The target is an acetyltransferase from a Hyphomicrobiales bacterium, possibly a single domain of it. The binding site spans several largely hydrophobic helices, neighboring strands and their loops. Against it sits a 79-residue minibinder, whose second strand pairs with a target strand.

Target sequence: MGAPFAGQGYMREVLPVLFPFLFGELALHRIEAACLPGNHASIRLLEGAGFRHEGLARGYLKIDGCWQDHLLFARLDGS

Starting binder: MKKRYIIEIFLYIGGGFPLLRFEVEEEEEEVERIVEELEEKVLEKYGIPVYVVSEPEGSGIDISEYVKEAKKKFREALQ

Computed backbone of the complex, before any changes:
């Protein structure tokens, strides 16, 4: 391993590795995801992995002293 | 004793960190195992970490320190 990481390439492969554990072994029915609204790479990654946009959460999480809006997504088991 | 925990997975995408989030109701030892398993599955397959944290329900609204630790972890992995 040694390839540089840019954009979404490597992370597209990470999510399929996690889903069997999350939906299978842990038997979850729903996983939420969140990202900053200007993070277009994250939006594309999440939608490509089967997450659906569900809304905007205003002041959702505090980062470095500032409450940040987040776009919210979710994926269901078998979606 | 089982309690409700929030588990968050920080994904690195081009300098940004979308997060996955879900809840489990489990004993603390099992929550620790879940966190370790998630990190190991990605590290073993790709040689690069994701950052996973767990918190009791009702905490974790300020993620500043988690974001800082995630950035540090990914910078070290990319050297």
């Amino acid at each position: 391993m040694g390839a540089p990481f840019a954009g979404q390439g490597y992370m597209r492969e990470v999510l399929p590795v996690l889903f069997p554990f999350l939906f299978g072994e842990l038997a979850l029915h729903r996983i939420e995801a969140a990202c900053l609204p200007g993070n277009h790479a994250s939006i594309r990654l999440l939608e490509g992995a089967g997450f659906r946009h569900e809304g905007l959460a205003r002041g959702y999480l505090k980062i470095d002293g500032c409450w940040q809006d987040h776009l919210l997504f979710a994926r269901l088991d078998g979606s | 004793m089982k309690k409700r925990y929030i588990i968050e997975i920080f994904l690195y995408i081009g300098g940004g960190f979308p997060l996955l989030r879900f809840e489990v109701e489990e004993e603390e030892e099992e929550v620790e195992r879940i966190v370790e398993e998630l990190e190991e599955k990605v590290l073993e397959k790709y040689g690069i970490p994701v950052y996973v944290v767990s918190e009791p329900e009702g905490s974790g609204i300020d993620i500043s320190e988690y974001v800082k630790e995630a950035k540090k972890k990914f910078r070290e992995a990319l050297q």

All structures and effects on binding here are computed rather than measured, and may be mistaken. Each design adds mutations to the parent, the best binder so far. Mutated residues always belong to the binder.

## Design 1

The first mutations are Arg33Tyr + Leu38Gly + Val67Ile. Arg33 forms a salt bridge with target Glu25, Leu38 rests against target Phe21 and Leu22, and Val67 grazes target Ile63.

The design ranks far lower, and no reliable binding pose emerges. Losing both a charge pair and a hydrophobic side chain may undermine the first helix, where glycine is also unfavorable.

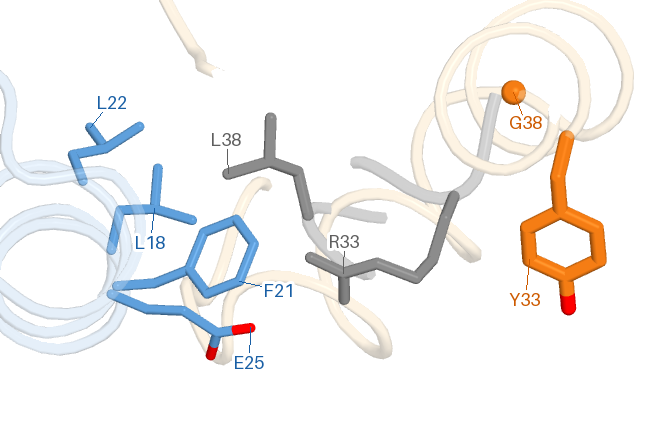
Leu38Gly and Arg33Tyr overlaid on the parent's pose near target Leu18, Phe21, Leu22 and Glu25, with old side chains gray, new ones orange and target residues blue. Here and below, any dashes link polar atoms that lie close in one sampled model; the text counts only contacts that most of the models share.

## Design 2

In Leu19Lys + Phe22Trp + Lys68Arg, Leu19 starts out backbone-paired with target Ala34. Phe22 touches target Leu22, Leu26 and Leu28, and Lys68 just reaches target Asp64.

The ranking hardly moves. Lys19 keeps the pairing and hydrogen-bonds to target Tyr60, Arg68 forms a salt bridge with target Asp64, and Trp22 loses target Leu26. Gains and losses may cancel.

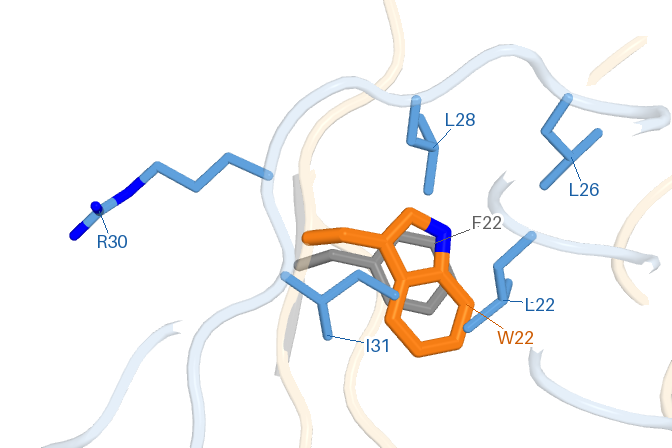
Phe22Trp beside target Leu22, Leu26 and Leu28.

## Design 3

Next comes Leu20Asp + Glu37Trp + Lys41Met. Leu20 lies against target Ala33 and Phe51, while Glu37 and Lys41 flank target Phe21.

This one ranks far lower and cannot be placed with confidence. A likely cause is Asp20, since burying a charge among nonpolar groups is costly.

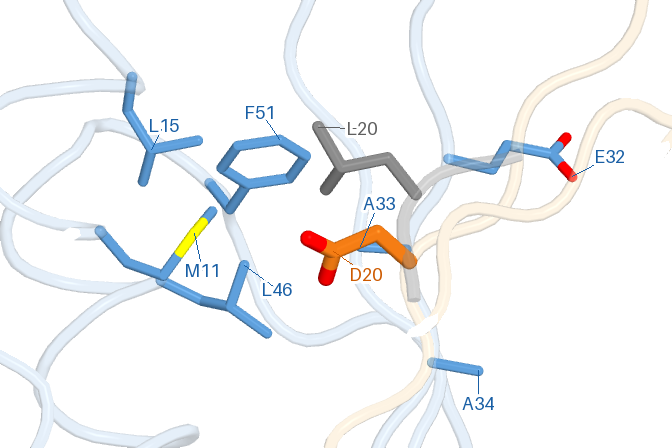
Leu20Asp near target Leu15, Ala33 and Phe51.

## Design 4

Phe17Glu + Leu20Glu + Phe22Leu all fall on the second strand. Phe17 brushes target Asn39, Leu20 meets target Ala33 and Phe51, and Phe22 sits in the target's leucine cluster.

The result ranks far lower, with its pose uncertain. An acid at position 20 is again suspect, though the loss of two aromatic rings could also matter.

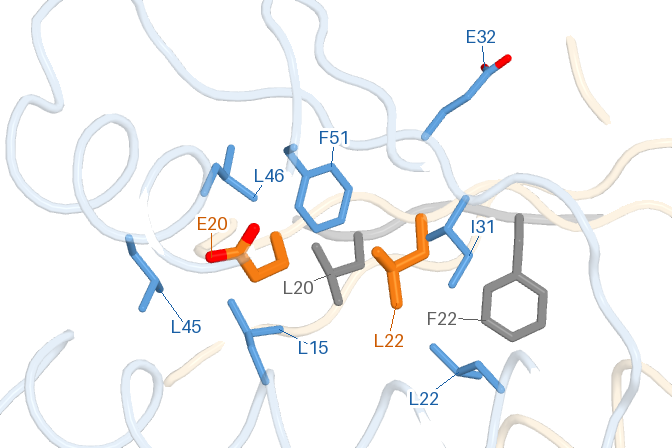
Leu20Glu and Phe22Leu near target Leu15, Leu22 and Phe51.

## Design 5

Here the mutations are Arg21Glu + Glu37Arg + Leu38Asp. Arg21 pairs with target Glu32 through the backbone and hydrogen-bonds to target Tyr60. Glu37 and Leu38 both touch target Phe21.

It ranks far below the parent, without a dependable pose. Glu21 may repel target Glu32, and Asp38 probably suits its oily surroundings poorly.

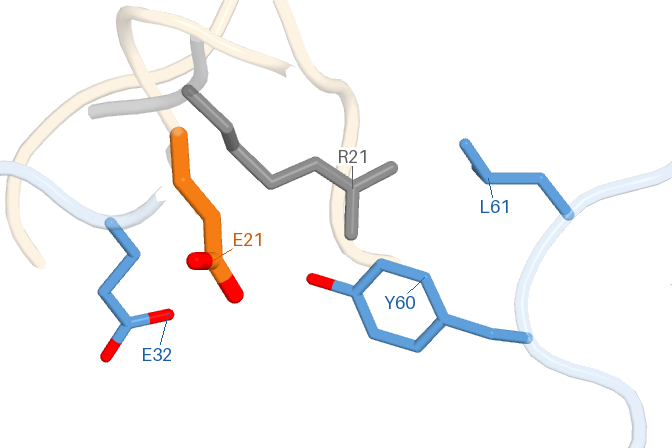
Arg21Glu with target Glu32, Tyr60 and Leu61.

## Design 6

Phe22Gln + Lys41Glu + Ile63Thr alters three patches: Phe22 at the target's leucine cluster, Lys41 at target Phe21, and binder Ile63 at target Leu61 and Ile63.

The combination ranks far lower and yields no trustworthy complex. Polar replacements at two hydrophobic contacts are a plausible explanation.

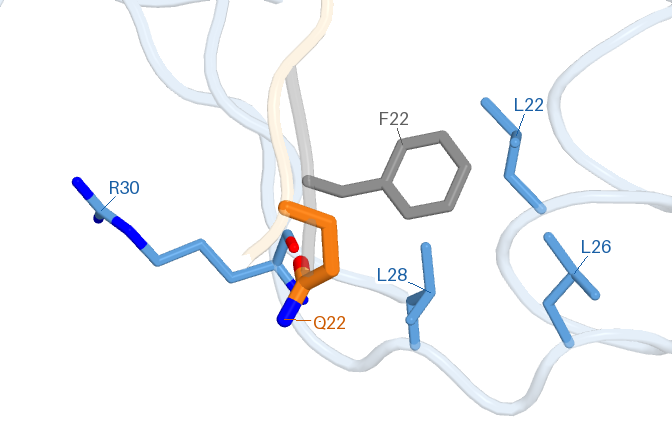
Phe22Gln among target Leu22, Leu26 and Leu28.

## Design 7

With Lys41Gly + Gly60Ala + Phe74Met, the main contact involved is between Lys41 and target Phe21. Gly60 skims target Leu61, and Phe74 skims target Tyr10 and Met11.

The design ranks about level with the parent. Gly41 and Met74 have no lasting target contact and Ala60 stays marginal, suggesting that the original residues contribute little.

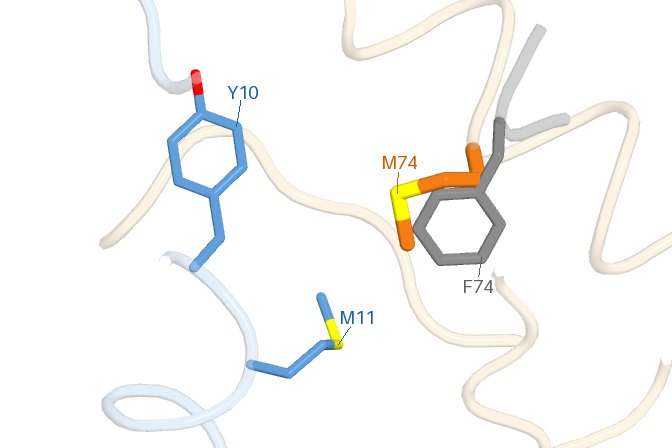
Phe74Met near target Tyr10 and Met11.

## Design 8

The next set is Phe22Tyr + Tyr46Ile + Ser64Ile. Phe22 occupies the leucine cluster, Tyr46 lies along target Tyr10, Glu13, Val14 and Val17, and Ser64 hydrogen-bonds to the backbone of target Asp64.

This ranks far lower, and the pose is unresolved. The hydroxyl of Tyr22 may be unwelcome among leucines, and isoleucine cannot make serine's side-chain hydrogen bond.

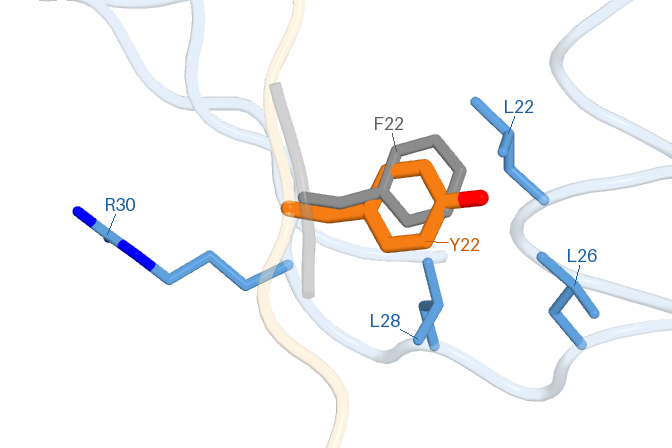
Phe22Tyr beside target Leu22, Leu26 and Leu28.

## Design 9

In Pro18Phe + Lys41Leu + Ile61Gly, the outgoing Pro18 touches target Ser42 and Lys41 touches target Phe21. Ile61 contacts target Trp67 and pairs with the backbone of target Lys62.

The design ranks higher and becomes the parent. Phe18 reaches target Met11, Leu15, Cys35, Ser42, Leu45 and Leu46. Leu41 retains target Phe21, Gly61 keeps the backbone bond, and binder Ser64 adds another to target Lys62. Filling a mostly hydrophobic pocket probably helps, although the three mutations are not tested separately.

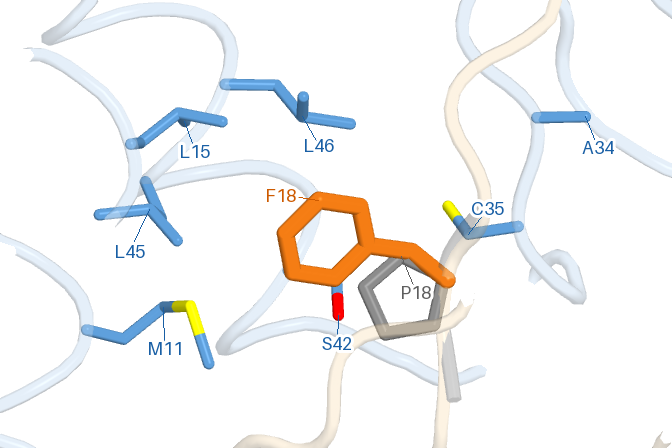
Pro18Phe with target Met11, Leu15, Cys35, Ser42, Leu45 and Leu46.

## Design 10

Ile13Leu + Pro49Asp + Ile63Leu follows. Ile13 meets target Gln8, Ala41, Ser42 and Leu45, and Pro49 has no regular partner. Binder Ile63 touches target Leu61 and Ile63 and pairs with target Lys62.

The rank is essentially unchanged. Leu13 keeps most of that packing, Asp49 grazes target Gln8, and Leu63 retains only target Leu61. Both leucines preserve hydrophobic bulk, which may be enough.

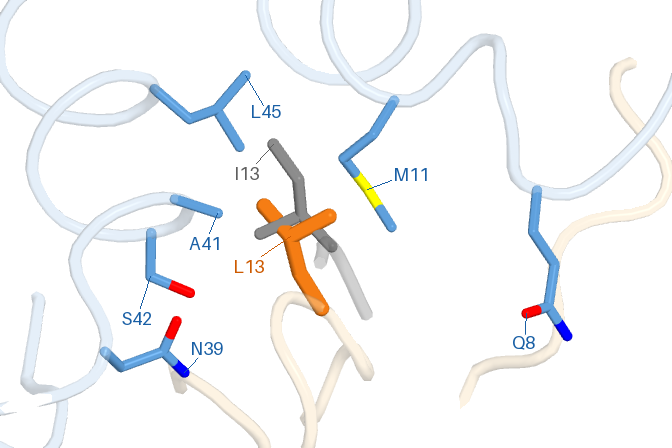
Ile13Leu near target Asn39, Ala41, Ser42 and Leu45.

## Design 11

Phe18Val + Ile63Lys + Lys68Leu replaces the ring in the target pocket, the isoleucine on target Leu61 and Ile63, and a lysine near target Asp64.

It ranks lower. Val18 reaches only target Ser42 and Leu46, Lys63 loses target Ile63, and Leu68 remains peripheral. This fits the idea that position 18 needs a large side chain.

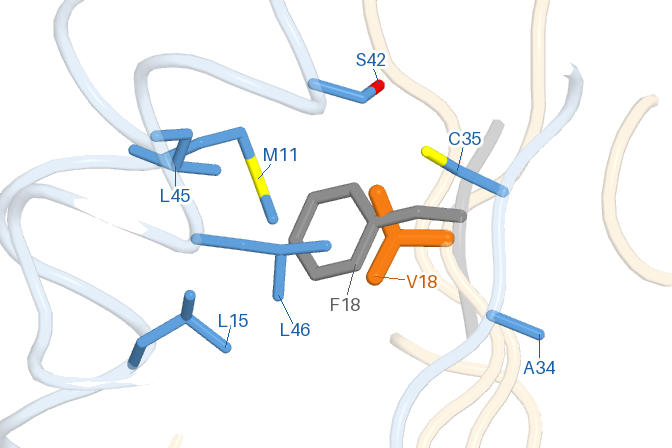
Phe18Val with target Leu15, Cys35, Ser42 and Leu46.

## Design 12

Now the mutations are Tyr12Ile + Ile48Tyr + Ser64Tyr. Tyr12's backbone bonds to target Tyr10, Ile48 leans on target Phe5 and Tyr10, and Ser64 bonds to the backbone of target Lys62 and Asp64.

The variant ranks below the parent. Ile12 loses its bond, Tyr48 shifts to target Gly7 and Met11, and Tyr64 merely rests on target Asp64. Tyrosine may be too bulky for serine's hydrogen-bond network.

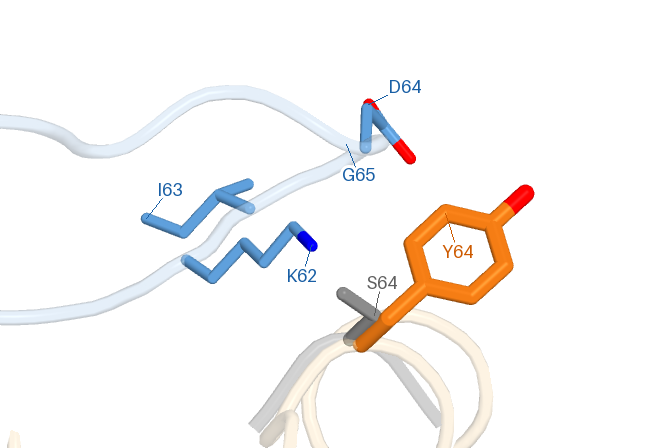
Ser64Tyr beside target Lys62, Ile63, Asp64 and Gly65.

## Design 13

Tyr12Leu + Leu41Tyr + Tyr46Phe changes residues that contact target Tyr10, Phe21 and Val17, respectively.

The ranking holds about steady. Leu12 only brushes target Met11, Tyr41 keeps target Phe21 and adds Val17, and Phe46 covers target Glu13, Val14 and Val17. Losses elsewhere, including binder Arg33's salt bridge, may offset the extra packing.

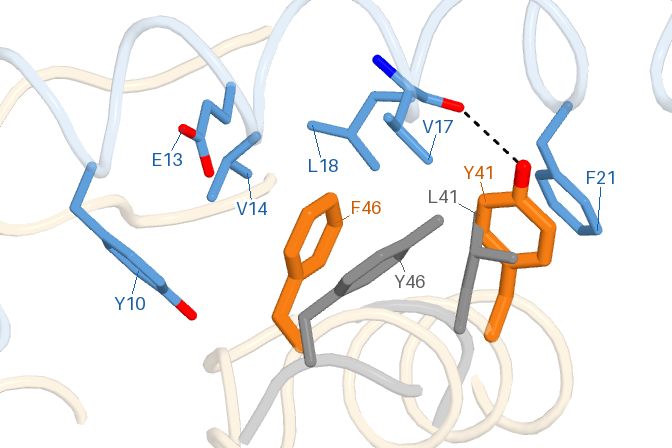
Tyr46Phe and Leu41Tyr along target Glu13, Val14, Val17 and Phe21.

## Design 14

In Leu11Glu + Arg21Tyr + Leu41Met, Leu11 begins against target Met11, Arg21 bonds to target Glu32 and Tyr60, and Leu41 touches target Phe21.

This design ranks lower. All three gain contacts: Glu11 bonds to the backbone of target Tyr10 and Met11, Tyr21 adds a bond to target Glu32, and Met41 reaches target Val17 and Leu18. However, binder Ile13 leaves target Ala41, Ser42 and Leu45, which may outweigh those gains.

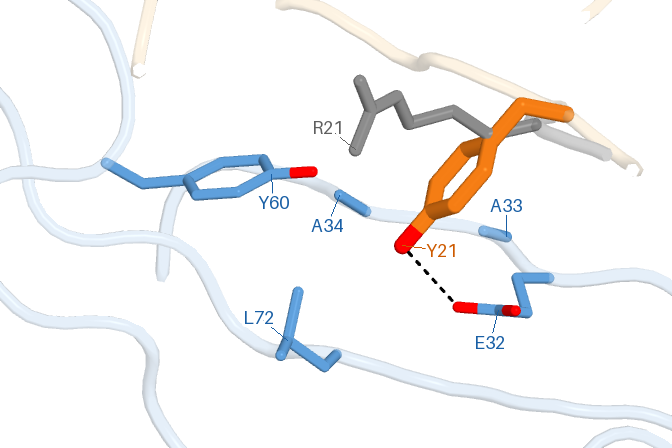
Arg21Tyr near target Glu32, Ala33 and Tyr60.

## Design 15

Of the positions in Ile13Ser + Pro49Ala + Ala77Asn, only Ile13 steadily touches the target, at Gln8, Ala41, Ser42 and Leu45.

The result ranks lower than the parent. Ser13 contacts only target Met11, and the other two stay clear of the interface. Lost hydrophobic packing at position 13 is the likeliest cause.

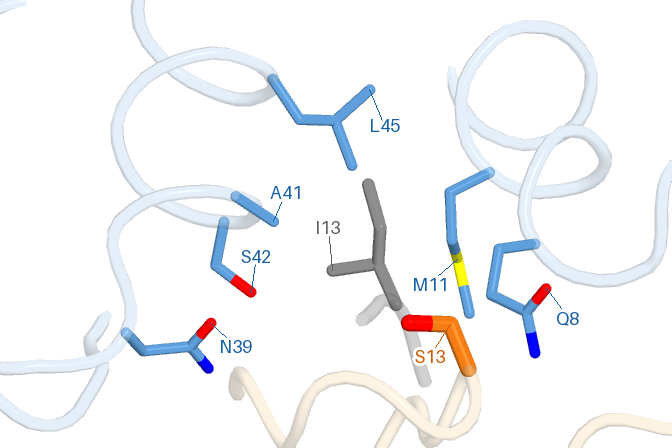
Ile13Ser with target Met11, Ala41, Ser42 and Leu45.

## Design 16

Next is Tyr46Leu + Pro49Val + Lys71Arg. In this parent Tyr46 touches target Val17, while Pro49 and Lys71 have no consistent target partner.

It ranks higher, and all three mutations carry forward. Leu46 lies against target Glu13, Val14 and Val17, Arg71 forms a salt bridge with target Asp64, and Val49 stays out of contact. Packing and charge pairing may both help. Phe46 in design 13 has the same partners without a gain, so leucine cannot simply take the credit.

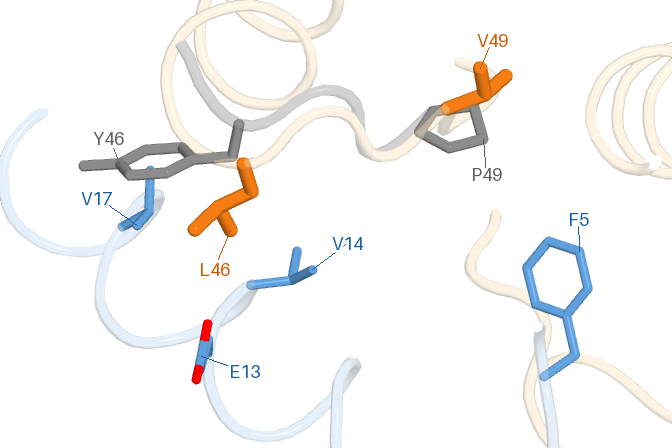
Tyr46Leu and Pro49Val with target Phe5, Glu13, Val14 and Val17.

## Design 17

Glu8Phe + Ile48Gly + Phe74His comes next. Ile48 sits on target Tyr10 and Val14, Phe74 grazes target Phe5, and Glu8 has no stable target contact.

The design ranks lower. None of the new residues holds on to the target, and binder Ile9, Leu11 and Leu20 each lose some packing. Removing Ile48's side chain may loosen the surrounding interface.

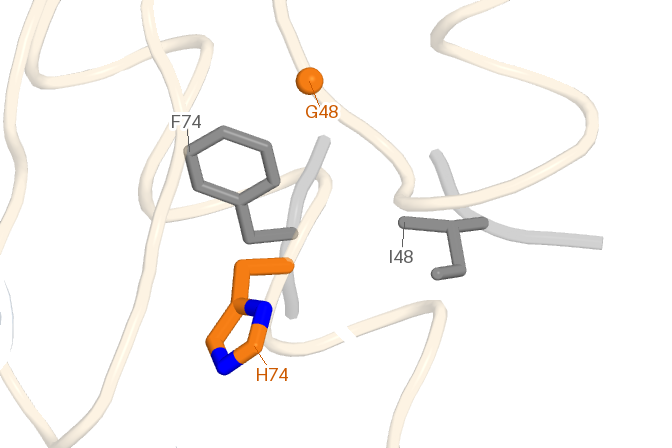
Ile48Gly and Phe74His, with the parent overlaid on the new pose.

## Design 18

In Tyr12Phe + Val52Ala + Ser59Glu, Tyr12 lightly touches target Phe5 and Met11, while Val52 and Ser59 lack steady target contacts.

This ranks far lower. Phe12 still skims target Met11, and binder Leu11, Leu20 and Val42 lose some packing. These modest shifts do not explain so large a drop.

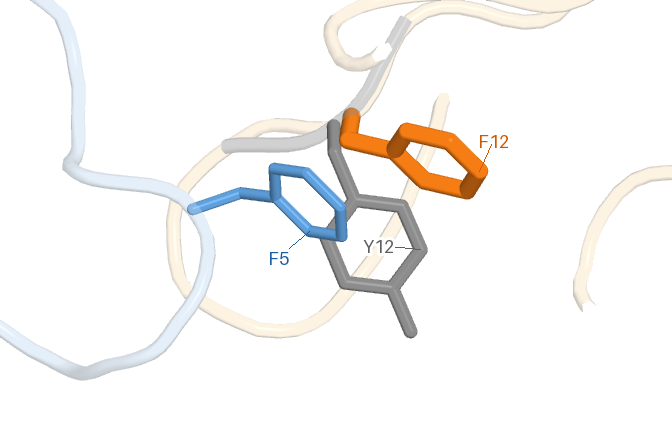
Tyr12Phe near target Phe5.

## What this target wants

The best binder is design 16, which ranks far higher than the start and has a confidently predicted interface. It carries Pro18Phe + Lys41Leu + Tyr46Leu + Pro49Val + Ile61Gly + Lys71Arg.

Final binder: MKKRYIIEIFLYIGGGFFLLRFEVEEEEEEVERIVEELEELVLEKLGIVVYVVSEPEGSGGDISEYVKEARKKFREALQ

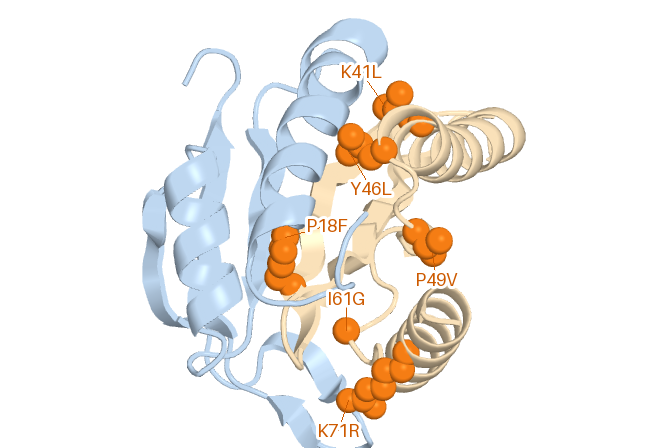
The final complex, with the target pale blue, the binder pale orange and the side chains changed from the start as orange spheres.

The predictions favor a binder strand paired with target Glu32 and Ala34 and surrounded by hydrophobic anchors. On the binder, that means a large residue such as phenylalanine at 18, leucine at 20, phenylalanine or tryptophan at 22, and isoleucine or leucine at 13. Nonpolar side chains at 11, 38, 46 and 48 cover the target helix running from Tyr10 to Leu22, while position 41 is tolerant. Binder residues 61 to 64 follow the target backbone around Lys62, favoring an aliphatic residue at 63 and serine at 64, with Arg71 nearby to meet target Asp64.

Because the mutations come in groups, each preference is an inference. The predictions argue against acids at binder positions 20 and 38, shrinking the side chains at 13, 18, 38 or 48, and adding bulk at 64.